User: This site crowds acidic and basic side chains around a small greasy patch, so a group that pairs well with one neighbour may repel the next. What should an antibody place there? The target is a PH domain-containing protein from Nitratifractor, possibly one domain of it.

Target: MIRRLKDKTLSRGLALALNSRIEKYGRILDLQLDSRNKRLELELLLNGETDPLQVQIENYEVREEAGHWYLLAKELKSSREWIDTLAREYLSQRPLEIPERYARMLKMVI

Starting heavy and light chains: VH: EVKLHQSGAELVNPGASVKISCKAPGYNLKFFRIEWVKQRPGHGLEWIGEIKPRYGTTNYNEKFKDKATFTADTSSNTAYMQLSSLTSDDSAVYYCAKTRLRYWGQGTTVTVSS VL: DIELTQSPSSMYASLGERVTITCKASQDVYYKFNWFQQKPGKSPKTLIYHAYLLGDGVPSRFSGSGSGQDYSLIISSLEFEDMGIYYCLQYDDTPYTFGGGTKLELK

Here is the predicted structure of the unmutated complex.
Amino acid sequence: MIRRLKDKTLSRGLALALNSRIEKYGRILDLQLDSRNKRLELELLLNGETDPLQVQIENYEVREEAGHWYLLAKELKSSREWIDTLAREYLSQRPLEIPERYARMLKMVI
Amino acid sequence: EVKLHQSGAELVNPGASVKISCKAPGYNLKFFRIEWVKQRPGHGLEWIGEIKPRYGTTNYNEKFKDKATFTADTSSNTAYMQLSSLTSDDSAVYYCAKTRLRYWGQGTTVTVSS
Amino acid sequence: DIELTQSPSSMYASLGERVTITCKASQDVYYKFNWFQQKPGKSPKTLIYHAYLLGDGVPSRFSGSGSGQDYSLIISSLEFEDMGIYYCLQYDDTPYTFGGGTKLELK
């Protein structure tokens, strides 16, 4: 119950924060957090496309660096495998920055 | 157009079980949720629950948790719903769907004899 | 459970008429909202997903709008093939729930 409510609140906040970060590439239509298993499930509509991409991130980590907080996708798979390689390479060079409040909530044990 | 393909109609005795299959040609089942829906005249559409085939995790509507069991076989790209201890109230059309009910199977009619 | 109140339950409309069907959720559902059309003996067909995105192969006369608790399906100019039953769905929280349906008949 408490974890499910926390995960829903975080899912909405993360979607907003990440959408502002990726807006020139696409829009997150849905984000579902499973904090117990450190998983994120996303539905992403890429700019110029009509069929949303299904994205699964496993074993995410939260890292702080010089006062900035980042979400690291340890394992990323999508419904279009060619995109997986590009996304993995891009994110290894540009980790997704998230607001500190969501980073701290993701690090809490619940 | 590519659609979810369900197994055929079932006529079964009360107390029996039935297992409905749902194939997703052209889609890798691991990346999608598979939802199951019941439709009876006079009762509208009811969400039974969902399975995430990649992880085998399920989420059941409380109304159906003792009635339905979901499984999936990602190697055969097929999801399944088993309905147990059938009664006349279970006579209905059952649908599978994917991607938050965006794509629907053709339906499987289950008729429980009286 | 999130309750969806769909209106009207039935209606008659003329060819070429603008038709609006509404659905009100008992709480905010954050665009996690679909509209379906179902014809007799057929499975539901998704018209609108994510509140406002057009489903695959769906004519552009269909559109969706709304936010928060209030969502609408609009048919800009009714055609004969649009007769059937329309359902709304929220998928923001489990159990996912459907509206009661709107039977659309030609008159």

Model: Numbering runs sequentially along each chain. In the starting model, the heavy chain mostly covers the target's acidic strands, with R33 and K52 both pairing with target E41. The light chain faces the basic helix, where D92 and D93 meet target K8, and L53 covers target L29 and L45. All of this is modelled: structures and shifts in binding alike are computed predictions, not measurements.

User: Take the mutant heavy-chain Y55F/light-chain Y30R first. Y55 lies against the target's R39 and E58 and hydrogen-bonds to E58, while Y30 rests on the target's R12. What happens?

Model: Computed binding goes down, so the start remains the current lead. F55 still covers target R39 and E58 and reaches Q56, but it has no hydroxyl to hydrogen-bond with E58. R30 sits near target R12, positive beside positive. Either change could plausibly hurt, and this mutant can't separate them.

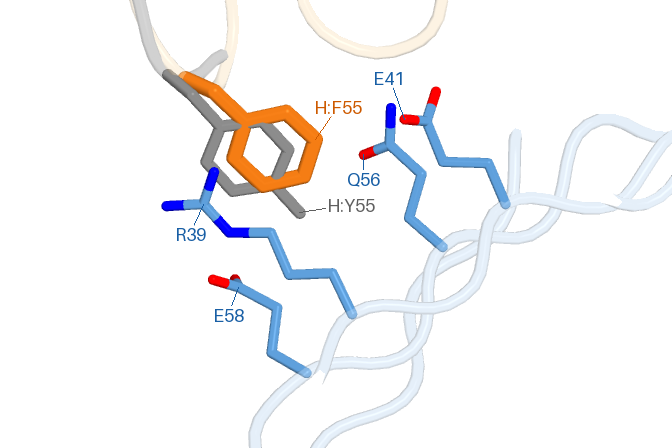
Heavy-chain Y55F, old side chain gray and new one orange, with target R39, E41, Q56 and E58 in blue. Only one of the repeated predictions is pictured each time, with dashes for its possible hydrogen bonds; only those that persist from model to model count as bonds in the text.

User: Now heavy-chain R54Y, again with light-chain Y30R. R54 hydrogen-bonds to target Q56 and forms a salt bridge with E58; Y30 still starts on R12.

Model: This one also goes down in computed binding, and the lead stays put. Y54 touches target Q56 and E58 and hydrogen-bonds to E58, but the salt bridge is gone. R30 is again close to target R12. That repeated like-charge contact is a likely contributor, though the loss of R54 may matter too.

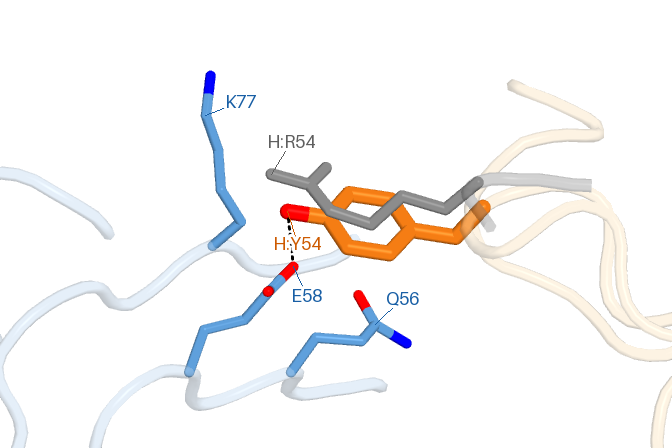
Heavy-chain R54Y beside target Q56, E58 and K77.

User: What about heavy-chain F32Y by itself? F32 rests on target Q54.

Model: Computed binding holds about level, and the edit is not carried forward. Y32 covers the same glutamine. The added hydroxyl finds no modelled partner on the target, which probably explains the small effect.

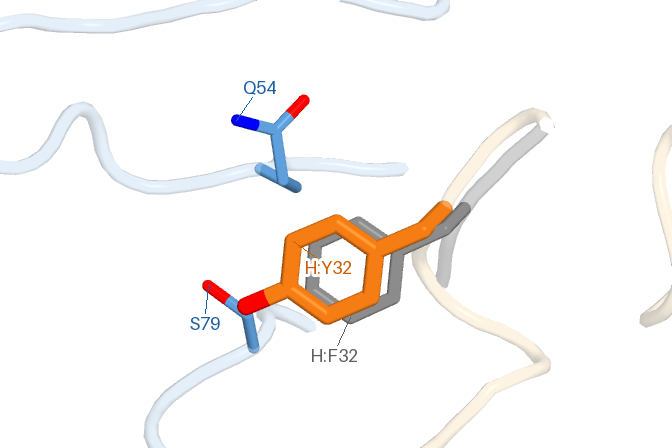
Heavy-chain F32Y near target Q54 and S79.

User: And heavy-chain N28D? N28 has no steady contact with the target.

Model: There is no real change in computed binding, and the lead is kept. D28 has no steady contact either, so its new negative charge probably sits too far out to matter much.

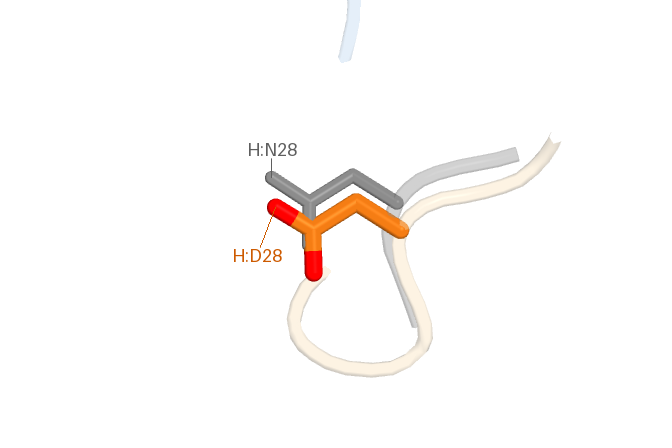
Heavy-chain N28D, with no target residue close enough to be drawn.

User: Next, heavy-chain Y55N/light-chain T94K. Y55 has its contacts with target R39 and E58; T94 hydrogen-bonds to target R4 through both backbone and side chain.

Model: Down again, by computed binding, and neither edit is kept. N55 only grazes R39 and E58, and K94 loses both bonds to R4, merely brushing target Q32. The likely cost is lost contact, but how it divides between the two edits is unknown.

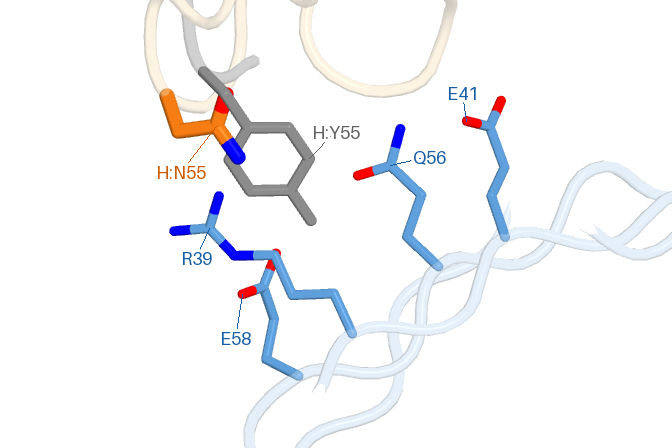
Heavy-chain Y55N among target R39, E41, Q56 and E58.

User: Heavy-chain Y103R puts a positive charge where Y103 just grazes target D51. Does that register?

Model: Computed binding stays about where it was, so the lead is unchanged. R103 also just grazes D51, with no salt bridge modelled. Opposite charges nearby seem not to help much unless they actually pair.

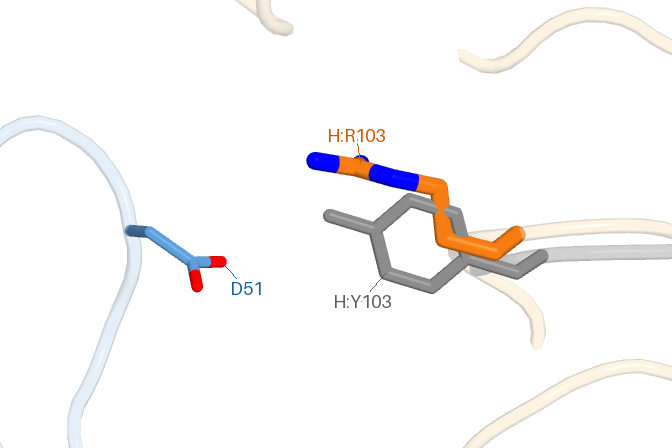
Heavy-chain Y103R beside target D51.

User: On the light chain, L53W replaces a leucine that sits against target L29 and L45. Where does that lead?

Model: To lower computed binding; L53 stays. W53 keeps L45 but loses L29. The larger ring system probably fits this small greasy patch less well than leucine does.

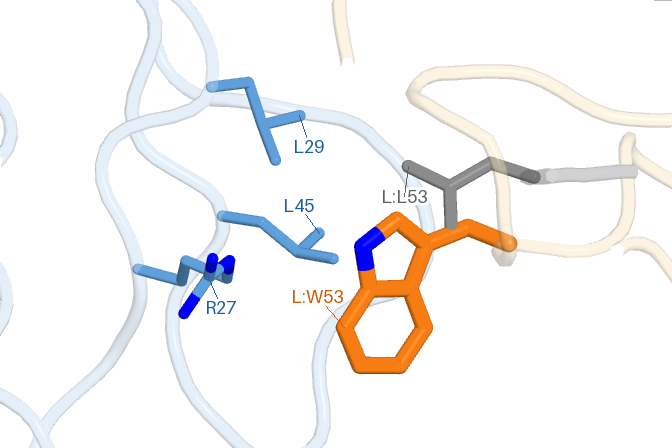
Light-chain L53W near target R27, L29 and L45.

User: Try heavy-chain F32Y once more, this time with light-chain Y52D. F32 touches target Q54, and Y52 lies against target R27.

Model: Computed binding goes up, and both edits enter the current lead. Y32 stays on Q54, while D52 forms a salt bridge with R27. Since F32Y alone was about neutral, the acid facing R27 is the likelier source of the gain, though the two edits may also work together.

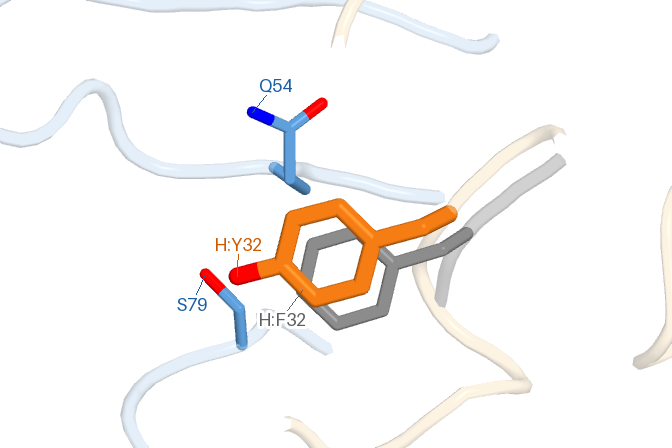
Heavy-chain F32Y near target Q54 and S79.

User: From that lead, consider heavy-chain K52R/light-chain D92Y. K52 touches and salt-bridges target E41; D92 bonds to target K8 through its backbone and pairs with R12.

Model: Nothing much moves in computed binding, and the lead stands. R52 keeps the E41 salt bridge and adds a hydrogen bond to target Q32. Y92 keeps the backbone bond to K8 and trades its salt bridge with R12 for a hydrogen bond and surface contact. Contacts are largely replaced, which fits a level result.

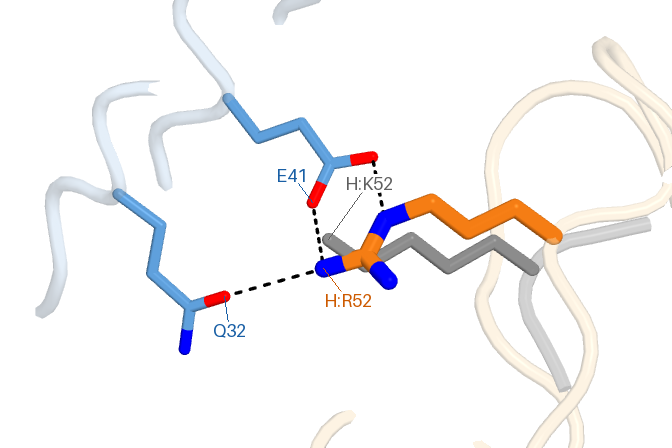
Heavy-chain K52R beside target Q32 and E41.

User: Position 55 again: heavy-chain Y55H, with light-chain Y30A. Y55 touches R39 and E58 and hydrogen-bonds to E58; Y30 rests on R12.

Model: Computed binding is about the same, and the lead keeps both tyrosines. H55 still lies on target R39 and hydrogen-bonds to E58, so it may preserve what matters there. A30 only grazes R12 but brings no repelling charge.

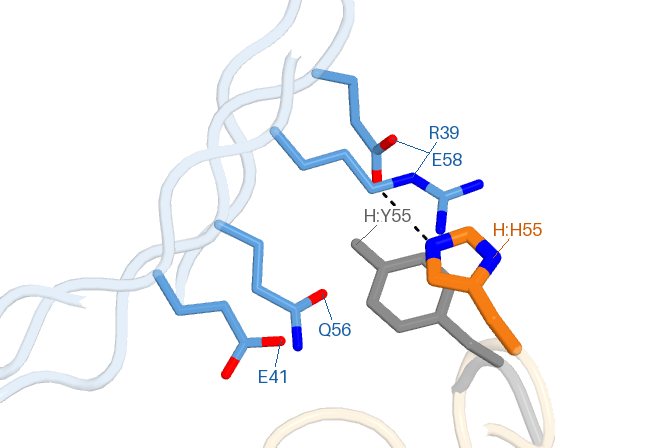
Heavy-chain Y55H among target R39, E41, Q56 and E58.

User: Heavy-chain F31 spreads over target Q56, K77, S78 and S79. What if it becomes proline, F31P?

Model: Little difference in computed binding, and F31 remains. P31 touches only S79, but its backbone bonds to Q56 as the neighbouring K30 gives up that same bond. That exchange may offset some of the lost surface.

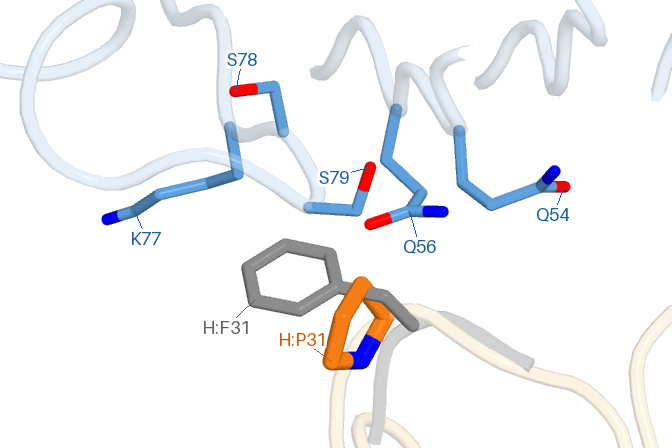
Heavy-chain F31P near target Q54, Q56, K77, S78 and S79.

User: Now two neighbours, heavy-chain T99N/R100Y. T99 grazes target E43 and Q54; R100 salt-bridges D30 and E43 and hydrogen-bonds to Q54.

Model: Computed binding again holds, and the lead doesn't change. N99 gains a hydrogen bond to E43, and Y100 touches and hydrogen-bonds to D30. These polar contacts may make up for the lost salt bridges.

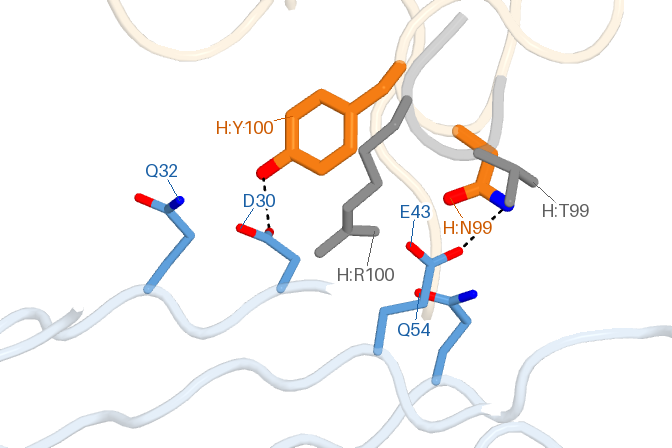
Heavy-chain T99N and R100Y beside target D30, Q32, E43 and Q54.

User: Heavy-chain K30R/light-chain D52E keeps both charges. K30 bonds to target Q56 through its backbone; D52 pairs with target R27.

Model: It comes out about even in computed binding, so K30 and D52 stay. R30 keeps the backbone bond, though its positive charge lies near target K77, and E52 keeps the salt bridge to R27. Conserved charge probably accounts for the small effect.

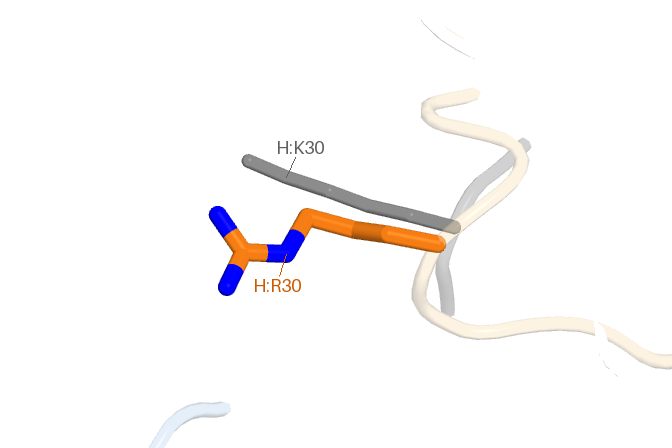
Heavy-chain K30R, with no target residue close enough to be drawn.

User: And light-chain Y49G/D93H? Y49 rests on target L29, while D93 salt-bridges R4 and K8.

Model: Computed binding is roughly unchanged, and the lead stays. G49 has no steady contact and H93 only grazes K8. Losing two salt bridges might be expected to cost more; the contacts don't explain why it doesn't.

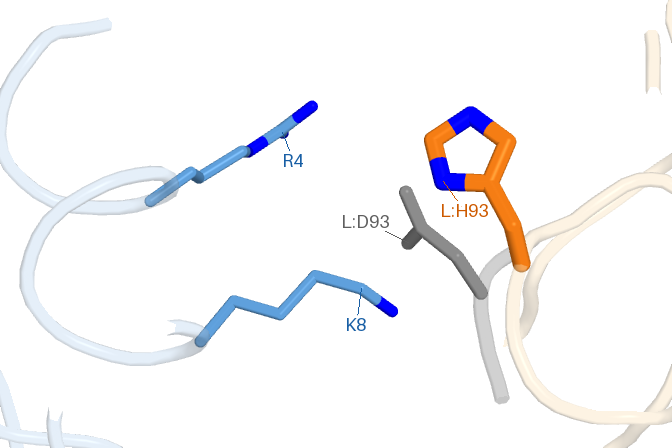
Light-chain D93H near target R4 and K8.

User: Heavy-chain K52N removes the charge that pairs with target E41. What does that do?

Model: No clear shift in computed binding, so K52 is retained. N52 hydrogen-bonds to E41 in place of the salt bridge, which suggests that a positive charge isn't essential here.

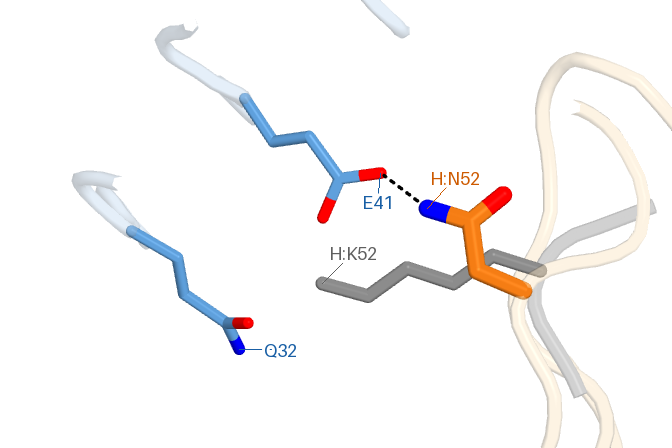
Heavy-chain K52N beside target Q32 and E41.

User: Next is heavy-chain F31L/light-chain Y31N. F31 covers Q56, K77, S78 and S79; light-chain Y31 has no steady target contact.

Model: Another level result by computed binding, with no edit carried forward. L31 still covers K77, S78 and S79, losing only Q56, and N31 stays out of steady contact. A smaller greasy side chain seems enough at heavy-chain 31.

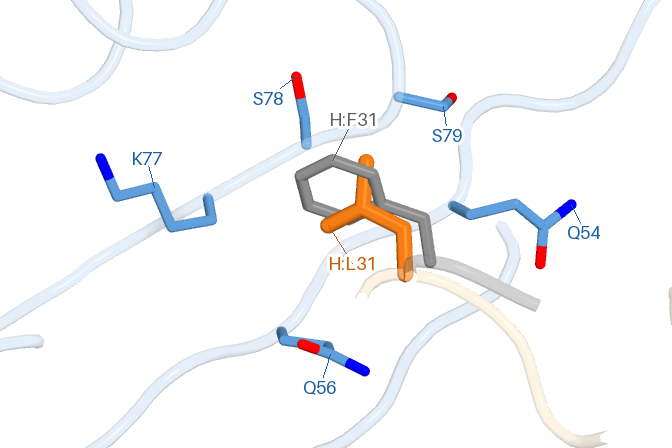
Heavy-chain F31L near target Q54, Q56, K77, S78 and S79.

User: Heavy-chain R102K swaps one positive residue for another. R102 salt-bridges target E43.

Model: Computed binding goes up, and K102 joins the current lead. It gives up E43 and hydrogen-bonds to the backbone of target T50. The contacts don't fully explain the gain: R102 made that same bond in the F32Y and L53W mutants, and neither improved.

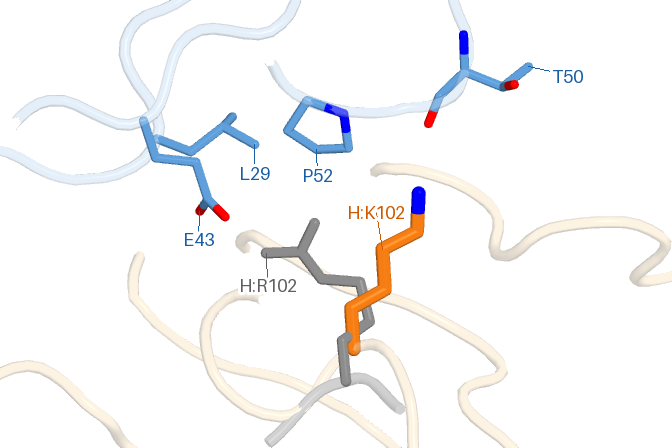
Heavy-chain R102K near target L29, E43, T50 and P52.

User: Finally, heavy-chain K52E/light-chain F33V. K52 hydrogen-bonds to target Q32 and salt-bridges E41; F33 has no steady target contact.

Model: Computed binding goes up, and both edits are kept. E52 sits close to E41, negative beside negative, which alone would look unfavourable. But heavy-chain R100 now salt-bridges E41, and R33 lies against it, so nearby arginines may offset the repulsion. V33 still has no steady contact, and the two edits' shares can't be separated.

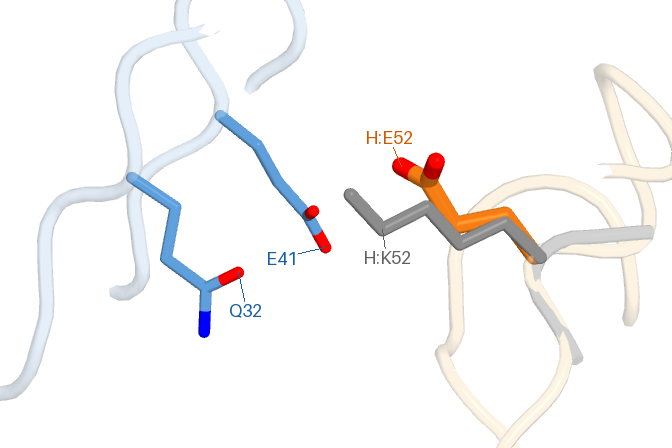
Heavy-chain K52E beside target Q32 and E41.

User: Which design is best overall, then?

Model: That last one, carrying heavy-chain F32Y, K52E and R102K with light-chain F33V and Y52D. Its computed binding is far better than the start's, and its modelled interface is confident. Whether it really binds is unknown.

Final heavy and light chains: VH: EVKLHQSGAELVNPGASVKISCKAPGYNLKFYRIEWVKQRPGHGLEWIGEIEPRYGTTNYNEKFKDKATFTADTSSNTAYMQLSSLTSDDSAVYYCAKTRLKYWGQGTTVTVSS VL: DIELTQSPSSMYASLGERVTITCKASQDVYYKVNWFQQKPGKSPKTLIYHADLLGDGVPSRFSGSGSGQDYSLIISSLEFEDMGIYYCLQYDDTPYTFGGGTKLELK

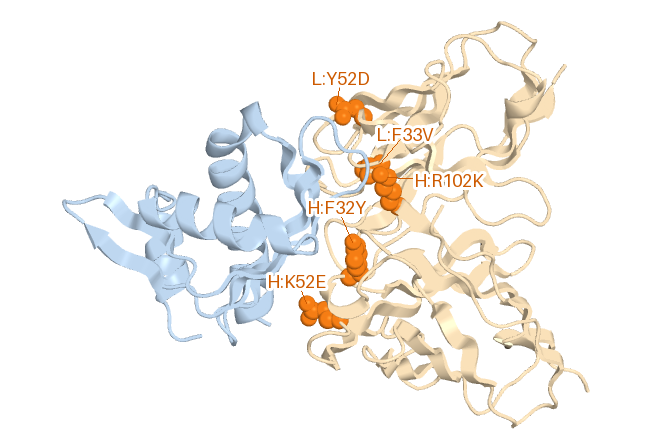
The whole final complex, target pale blue and binder pale orange, with the side chains that differ from the start as orange spheres.

User: What does this target want from a binder?

Model: The predictions favor matching each charge locally. Facing target R27, light-chain 52 wants an acid: aspartate came in with a gain, and glutamate held level. Near target R12, light-chain 30 should avoid arginine, which was present in two losing mutants, each with a partner edit; alanine was tolerated alongside Y55H.

Heavy-chain 55 seems to want a ring that can also hydrogen-bond to target E58. Tyrosine and histidine fit that, while phenylalanine and asparagine appeared in losing pairs. Over target L29 and L45, light-chain 53 favors leucine over bulky tryptophan, the clearest single-edit loss.

Around target D30 and E41, heavy-chain R33 and R100 supply positive charge, although R100Y was tolerated with T99N. Heavy-chain 52 is permissive: arginine and asparagine held level, and glutamate rose together with F33V. Heavy-chain 102 favors lysine over arginine, for reasons the contacts leave open. Heavy-chain 31 accepts phenylalanine, leucine or proline. What to avoid is a charge beside its like with nothing to offset it, bulk on the small greasy patch, and trading a well-bonded side chain for one that only grazes the target.